# Side-chain swaps in a minibinder against a Saccharomycetales ferroxidase

The target was a ferroxidase from Saccharomycetales.

Target sequence: MGSMMSTRFESIASSTTGQNIPESVLNLKQDDYRRLADDTLELISTDLEDFFEDKNILDADVENSAGILTINTTKGIYVINKQPPNKQLWLSSPLSGPKRFDYLDKQWKCMRNNRKLYDILKEEVNQIFGDFQFSEEF

Starting binder: MSEETRKLAKETMGRLESLIKKLEAEGKPENKGYLLAYKQMYSQLKDFLDNDAPDEEVLERVDQVLDMIN

The two are predicted to dock like this:
């Protein structure tokens, strides 16, 4: 199999269905994936902890441990977990169902619907609680 | 929902149950996230069956689940 030279303009292939997975996704090192995924889970956890505390929200909770982030809400439980063999993050949303994300263009994207994990979580947390913003995009 | 959709949801739940039982028997801590996710997928499909959810909604959820477990 011949190697194809990557460019910054490649890259809209679905990792979940595609034979045309972008080379930047294929070349992501496991150590880089681990750091990126861990940093993403920590950011989500920290921002939500601060938000629940700031708003005095007592019927919600977030825990980030061992590569698994859970968000307990009155609408159900969000689960976000690492998938190291595929270099993915998985989301199980009580509102919108399960999705998987590849790291593309410095963001976690679901290639089935081209939605970002950042956007889905921001929208759904705001649907449940309102007045929430992440400290940075991911 | 139609009987065809109900059957598909039940078949998908059966596959989830098998995955859950396998991971529980293995007992590995690193599988905890997968177990939580699979159990939630199962519960959501069961809720759809119990509430006689519309075909379109159930089929979309089944498609999402199959994408995760196939």
């Amino acid at each position: 199999m011949g190697s194809m030279m990557s460019t910054r303009f490649e890259s809209i292939a679905s990792s979940t269905t595609g034979q045309n997975i972008p080379e930047s996704v294929l070349n992501l090192k496991q150590d880089d994936y681990r750091r990126l995924a861990d940093d993403t889970l920590e950011l989500i956890s920290t921002d939500l902890e601060d938000f629940f505390e700031d708003k005095n929200i007592l019927d919600a909770d977030v825990e980030n441990s061992a590569g698994i982030l859970t968000i307990n809400t009155t609408k159900g439980i969000y689960v976000i977990n690492k998938q190291p063999p595929n270099k993915q993050l998985w989301l199980s949303s009580p509102l919108s169902g399960p999705k998987r994300f590849d790291y593309l263009d410095k963001q976690w994207k679901c290639m089935r619907n081209n939605r970002k994990l950042y956007d889905i979580l921001k929208e759904e947390v705001n649907q449940i609680f309102g007045d929430f913003q992440f400290s940075e995009e991911f | 929902m139609s009987e065809e959709t109900r059957k598909l949801a039940k078949e998908t739940m059966g596959r989830l149950e098998s995955l859950i039982k396998k991971l529980e028997a293995e007992g590995k801590p690193e599988n905890k996230g997968y177990l939580l996710a699979y159990k939630q997928m199962y519960s959501q499909l069961k809720d759809f069956l119990d509430n006689d959810a519309p075909d379109e909604e159930v089929l979309e959820r089944v498609d999402q689940v199959l994408d995760m477990i196939n």

All structures and binding outcomes here were computed, not measured.

## Round 1: D67E

With D67E, the modelled complex appeared as stable as the starting design, which remained the baseline. On binder helix 3, D67 formed salt bridges with target R100 and R112, plus a backbone hydrogen bond to R100. The longer glutamate kept only the R112 bridge, suggesting that this position's links to R100 were dispensable.

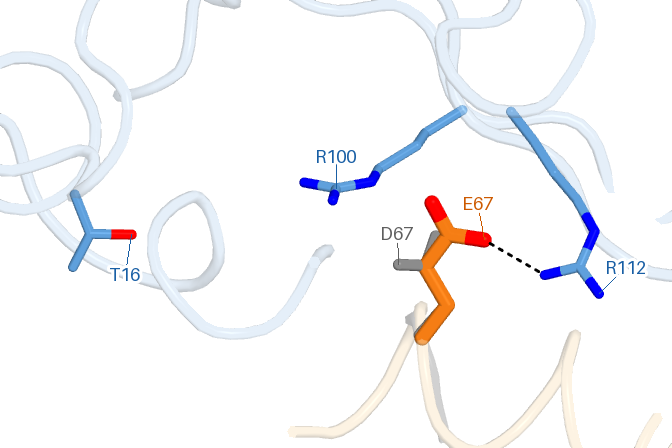
D67E beside target T16, R100 and R112, with the old side chain in gray, the new in orange and target residues in blue. Each close-up shows one of several predicted models, with close polar atoms joined by dashes; the text counts only contacts that most of the models share.

## Round 2: K32R/A37K/Q44I/D67N

For K32R/A37K/Q44I/D67N, predicted binding was far weaker than the baseline's. The variant could not be placed reliably on the target, so its contacts are unknown. Isoleucine cannot replace the side-chain hydrogen bond from binder Q44 to the target's S93 backbone, and asparagine cannot form D67's salt bridges, but no single swap could be blamed.

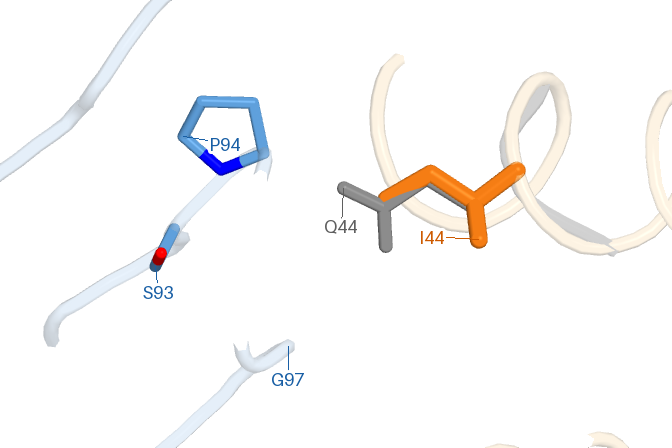
Q44I near target S93, P94 and G97, with the variant overlaid on the earlier pose.

## Round 3: G33T/Q40W/Q44R/R61L

The prediction for G33T/Q40W/Q44R/R61L was a probable loss of binding. In the baseline, binder Q40 and Q44 hydrogen-bonded to the target backbone at I77, S92 and S93. The variant sat differently: W40 lay against target P94, S96, G97 and P98, while R44 and L61 found no lasting partner. Binder T33 gained a hydrogen bond to target N81 and packing against V79, W90 and S92, apparently too little to make up for the original arrangement.

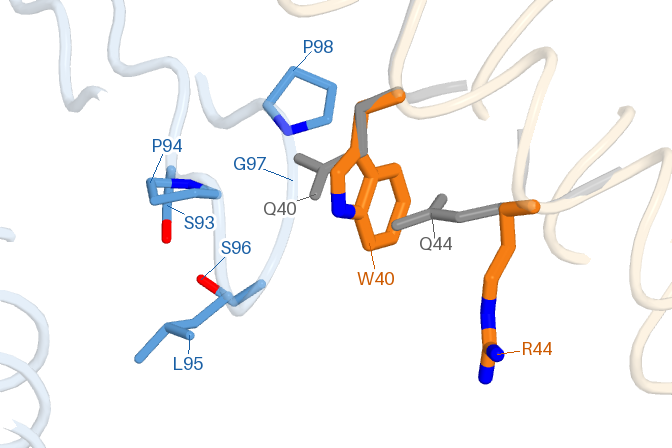
Q40W/Q44R near target S93 through P98, with the old binder overlaid on the new pose.

## Round 4: Y34Q

As a result of Y34Q, predicted affinity was neither gained nor lost, and the baseline stood. On binder helix 2, Y34 rested against target Q83 and W90 and hydrogen-bonded to Q83. Glutamine kept the packing without the bond. The pose shifted, bringing binder M41 onto target W90 and binder D63 onto target I12, which may have compensated.

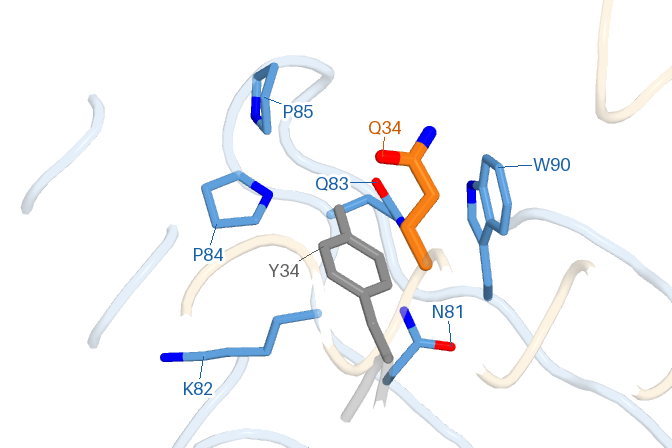
Y34Q beside target N81, Q83 and W90.

## Round 5: A37Q

Carrying A37Q, the modelled complex appeared more stable than the baseline. The small alanine on binder helix 2 had only grazed target S92. Glutamine reached the target's strands, hydrogen-bonding to N81 and to the backbone of V79, W90 and S92 while packing against W90 and S92. It probably filled space that alanine had left empty. A37Q was carried forward.

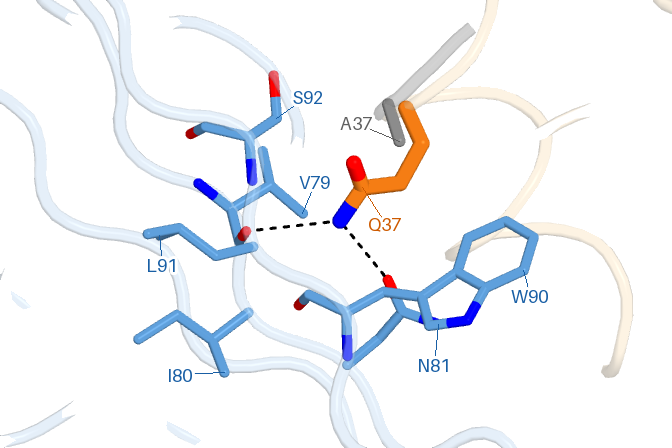
A37Q among target V79, N81, W90 and S92.

## Round 6: Y34V/L36F/R61Y/Q64A

The Y34V/L36F/R61Y/Q64A variant was expected to bind far more weakly than the new baseline. Binder V34 lost the hydrogen bond to target Q83 and the contact with W90, and A64 lost the bond to the target's S96 backbone. The new rings at 36 and 61 added packing on target I77 and P98, respectively. However, the unchanged binder Q37, Q40 and Q44 lost hydrogen bonds to target N81, S92 and S93, so the combination seems to have disturbed the fit along helix 2.

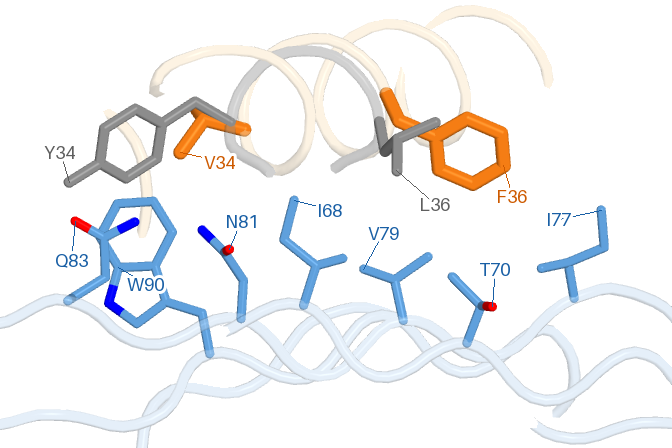
Y34V/L36F near target I77, V79, N81, Q83 and W90.

## Round 7: R61I/D63E/Q64E/V65N

R61I/D63E/Q64E/V65N was computed to be, in all likelihood, a much worse binder. All these swaps sat on binder helix 3. E64 gave up glutamine's hydrogen bond to the target's S96 backbone and joined E63 in pairing with target R112. Farther along, binder D67 lost its backbone bond to target R100 and its packing on R112, and binder M68 left target K99. The added salt bridge apparently did not offset a looser helix end.

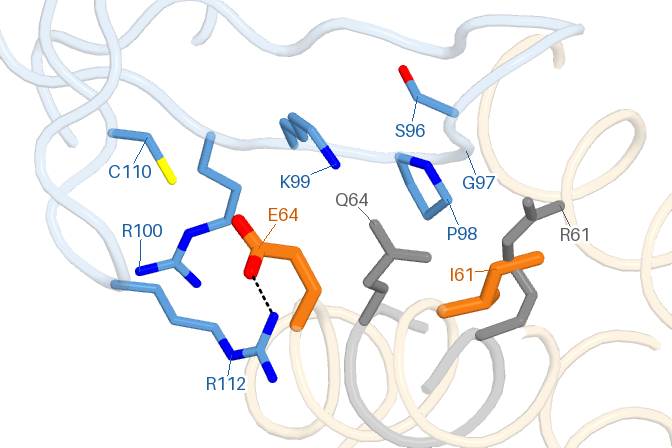
R61I/Q64E near target S96 through R100 and R112.

## Round 8: L49V

L49V left predicted affinity about where it was and was not kept. Neither leucine nor the smaller valine at this spot on binder helix 2 made sustained contact with the target, consistent with the neutral result.

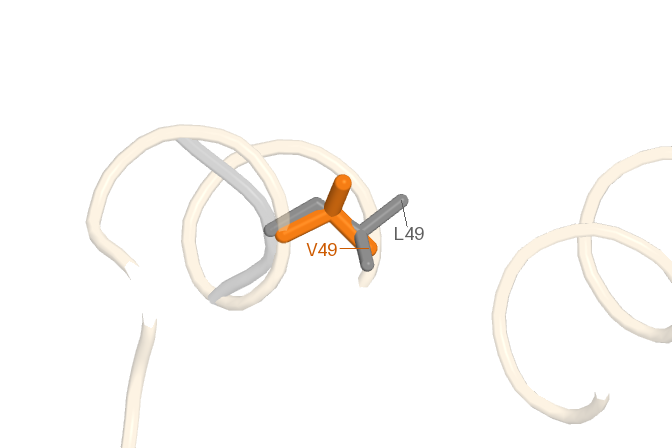
L49V with the old binder overlaid on the new pose and no target residue near enough to draw.

## Round 9: M68I

With M68I, the predicted complex looked as stable as the baseline, so methionine stayed. Near the end of binder helix 3, M68 lay against target W90, P98, K99 and R100. The shorter, branched isoleucine lost P98 but held the rest, suggesting that this patch accepts more than one hydrophobic shape.

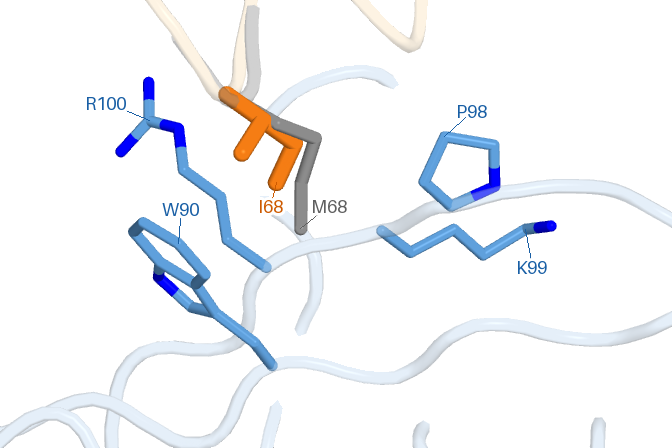
M68I beside target W90, P98, K99 and R100, with the old binder overlaid on the new pose.

## Round 10: K28S/Q37M/D52N/D63Y

Computed binding for K28S/Q37M/D52N/D63Y was on par with the baseline, which was retained. Binder M37 replaced glutamine's hydrogen bonds with packing across target V79, W90, L91 and S92. Binder Y63 lost the salt bridge to target R112, and the loop swaps at 28 and 52 were off the interface. Effects may have cancelled, but the result hinted that filling the space at 37 mattered more than polarity.

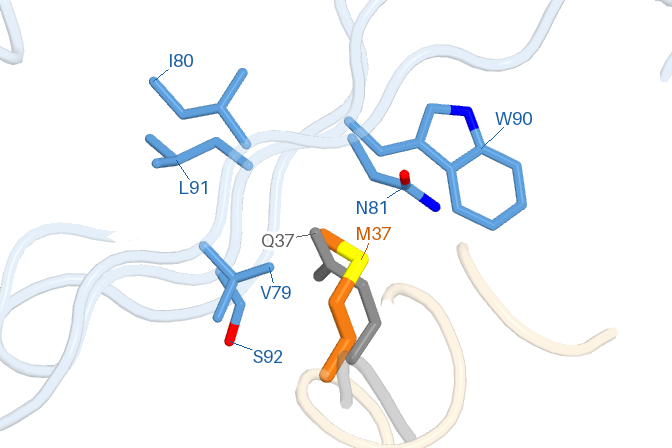
Q37M among target V79, W90, L91 and S92.

## Round 11: Y38R

The modelled verdict on Y38R was a probably worse binder. On binder helix 2, Y38 had packed against target W90, whereas arginine only brushed it and the pose shifted. Arginine can stack on tryptophan, but here the tyrosine ring seems to have suited the indole better. As a lone swap, this was direct evidence that position 38 mattered.

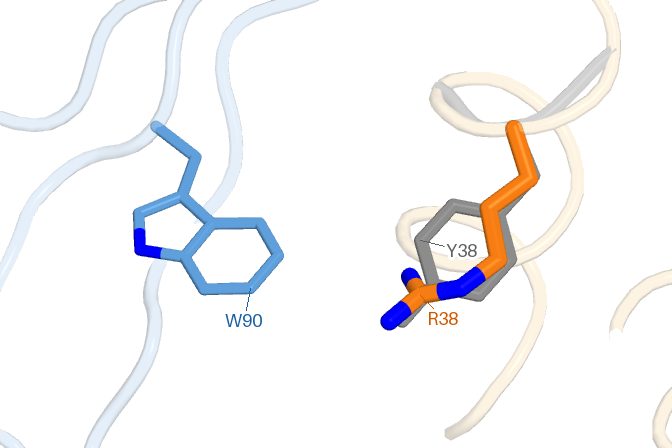
Y38R beside target W90, with the old binder overlaid on the new pose.

## Round 12: Q40F

Q40F brought neither gain nor loss in expected affinity and was set aside. Binder Q40 had hydrogen-bonded to target S92 and the I77 backbone, while phenylalanine leaned on the hydrophobic I77 and V79. Binder Q44 picked up a bond to target S92, and binder Y34 lost its bond to target Q83. Nonpolar packing apparently made an even trade for the polar contacts.

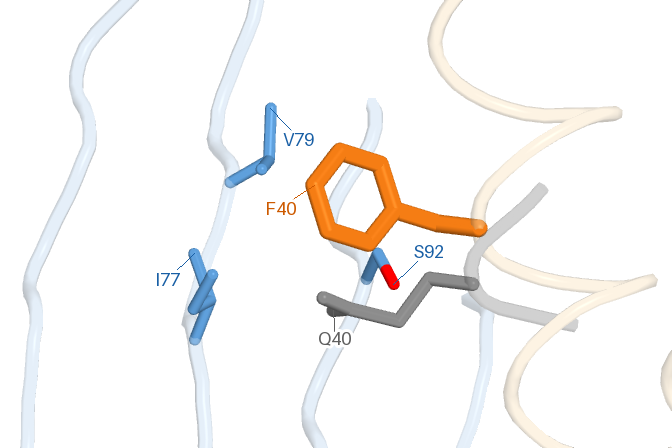
Q40F beside target I77, V79 and S92.

## Round 13: L16V

Carrying L16V, the computed complex appeared more stable, and the swap joined A37Q in the baseline. Position 16 sits on binder helix 1, and neither side chain engaged the target, so the contacts do not explain the gain. A smaller residue might have changed how the binder's helices settled together, but that is a guess.

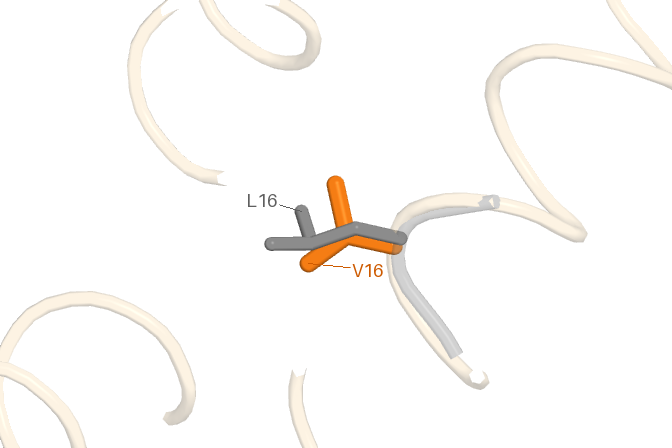
L16V with the old binder overlaid on the new pose and no target residue within drawing range.

## Round 14: T5V

The T5V variant was predicted to bind about as well as the baseline and was not adopted. It exchanged a hydroxyl for a methyl early in binder helix 1, where neither residue had a lasting target contact.

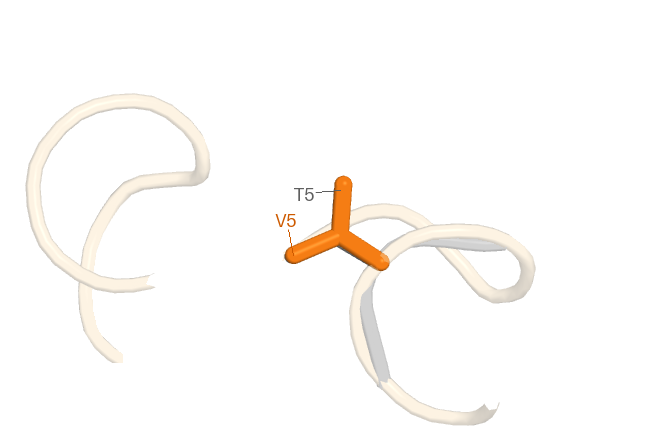
T5V with the old binder overlaid on the new pose and no target residue close enough to show.

## Round 15: R15M/G33Q/R61Y/M68I

The prediction marked R15M/G33Q/R61Y/M68I as probably a far worse binder. Where glycine had hardly touched the target, binder Q33 pressed against target I68 and hydrogen-bonded to N81. The pose shifted: binder K32 left target I68, and binder Q37 lost its bonds to the target's V79 and W90 backbone. The binder's own I68 reached only target W90.

New contacts, including binder Y61 on target P98 and a bond from binder Q64 to target K99, did not rescue it. Since M68I alone had been neutral and binder M15 was off the interface, crowding at 33 is a plausible cause, though it was not isolated.

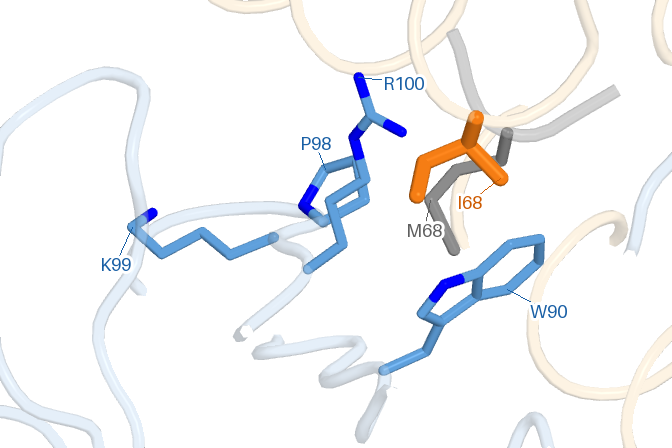
M68I near target W90, P98, K99 and R100.

## Round 16: E17D/L36M/Q37I/L49V

Through E17D/L36M/Q37I/L49V, the binder gained predicted affinity, and all four swaps entered the baseline. Binder I37 gave up glutamine's hydrogen bonds and packed against target V79, W90 and S92, while M36 kept leucine's contact with V79. Binder D17 and V49 stayed clear of the target.

A branched hydrophobe plausibly suits the valine and tryptophan surface, covering it without the cost of burying an amide. Still, the credit belongs to the set, since only L49V had been tried alone, with a neutral result on an earlier baseline.

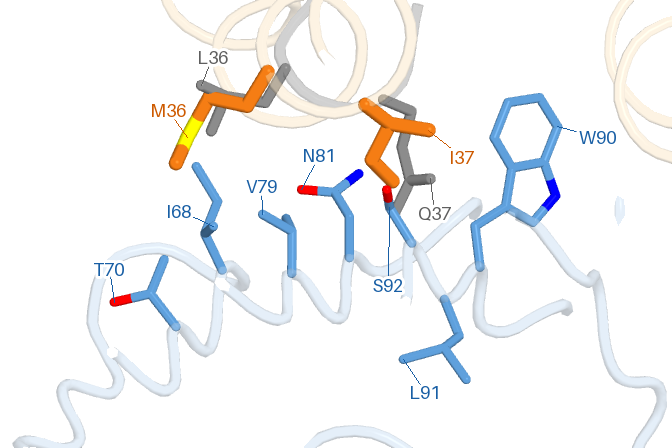
L36M/Q37I near target V79, N81, W90 and S92.

## Round 17: Y34D

With Y34D, the modelled complex seemed as stable as the baseline, so tyrosine remained. Binder Y34 had covered target N81, Q83 and W90 and hydrogen-bonded to Q83. Aspartate lost the packing but bonded to the amides of both N81 and Q83. Together with Y34Q, this suggested that a polar side chain could stand in for the ring.

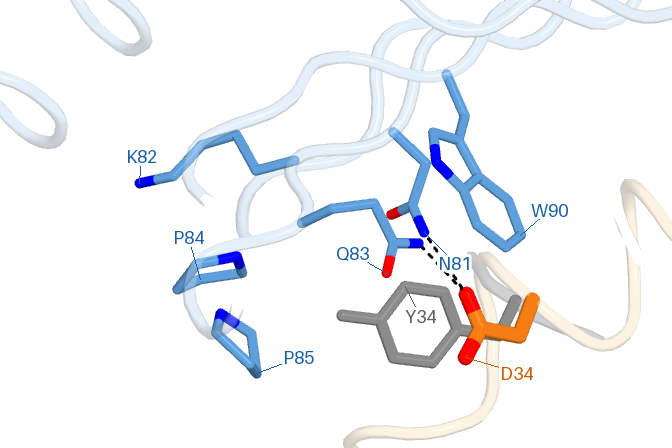
Y34D beside target N81, Q83 and W90.

## Round 18: G33N/Y38L/Q44S/Q64Y

For G33N/Y38L/Q44S/Q64Y, predicted binding was weaker than the baseline's. The binder took a different pose, with S44 at target Q83 and W90, Y64 on target I68, and N33 bonded to the target's I77 backbone. Gone were binder Y38's packing on W90 and the bonds from Q44 and Q64 to the target's S93 and S96 backbone. Removing those anchors together may have let the binder settle elsewhere.

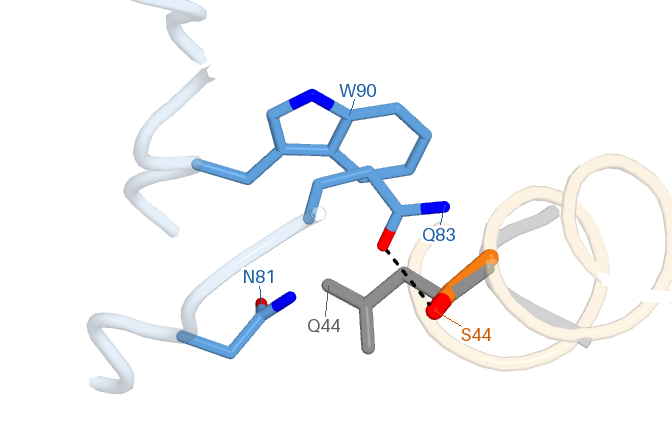
Q44S near target N81, Q83 and W90, with the old binder overlaid on the new pose.

## The final design and what the target wants

The best design came from round 16 and was predicted to bind far better than the start, with a confidently modelled interface. Relative to the starting binder, it carried L16V/E17D/L36M/A37I/L49V.

Final binder: MSEETRKLAKETMGRVDSLIKKLEAEGKPENKGYLMIYKQMYSQLKDFVDNDAPDEEVLERVDQVLDMIN

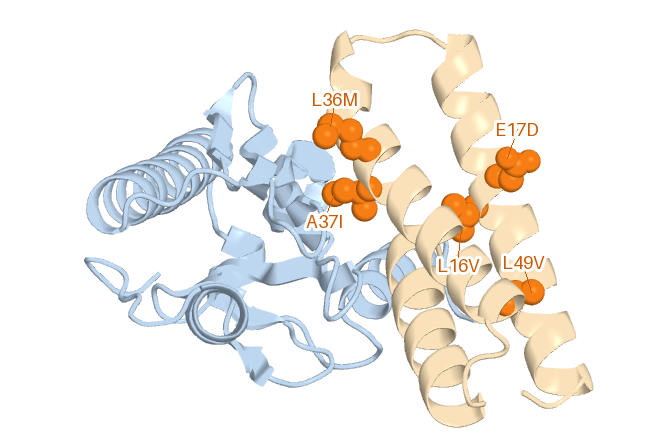
The final complex, with the target in pale blue, the binder in pale orange and side chains that differ from the start as orange spheres.

The predictions favored laying binder helix 2 across the target strands bearing V79, W90 and S92. Binder position 37 did best with an uncharged side chain larger than alanine: glutamine helped alone, and methionine and isoleucine worked in combinations. Beside it, the favored arrangement had tyrosine at 38 against target W90, with hydrophobes at 36 and 41 against target V79 and P98. Binder position 34 accepted tyrosine, glutamine or aspartate, and 40 accepted glutamine or phenylalanine.

Along the target's S93 to R100 stretch, the favored designs kept binder Q44 and Q64 for hydrogen bonds to the backbone, R61 against target G97, an acid at 67 near the target's arginines, and a hydrophobe at 68. Away from the interface, binder V16 helped for reasons the contacts did not reveal.

The predictions argued against arginine at binder position 38. Every variant that enlarged binder G33 or replaced Q44, R61 or Q64 also fared worse, although those swaps always came with others. Above all, they disfavored combinations that added new contacts at the expense of the hydrogen bonds to the target loop at S93 and S96.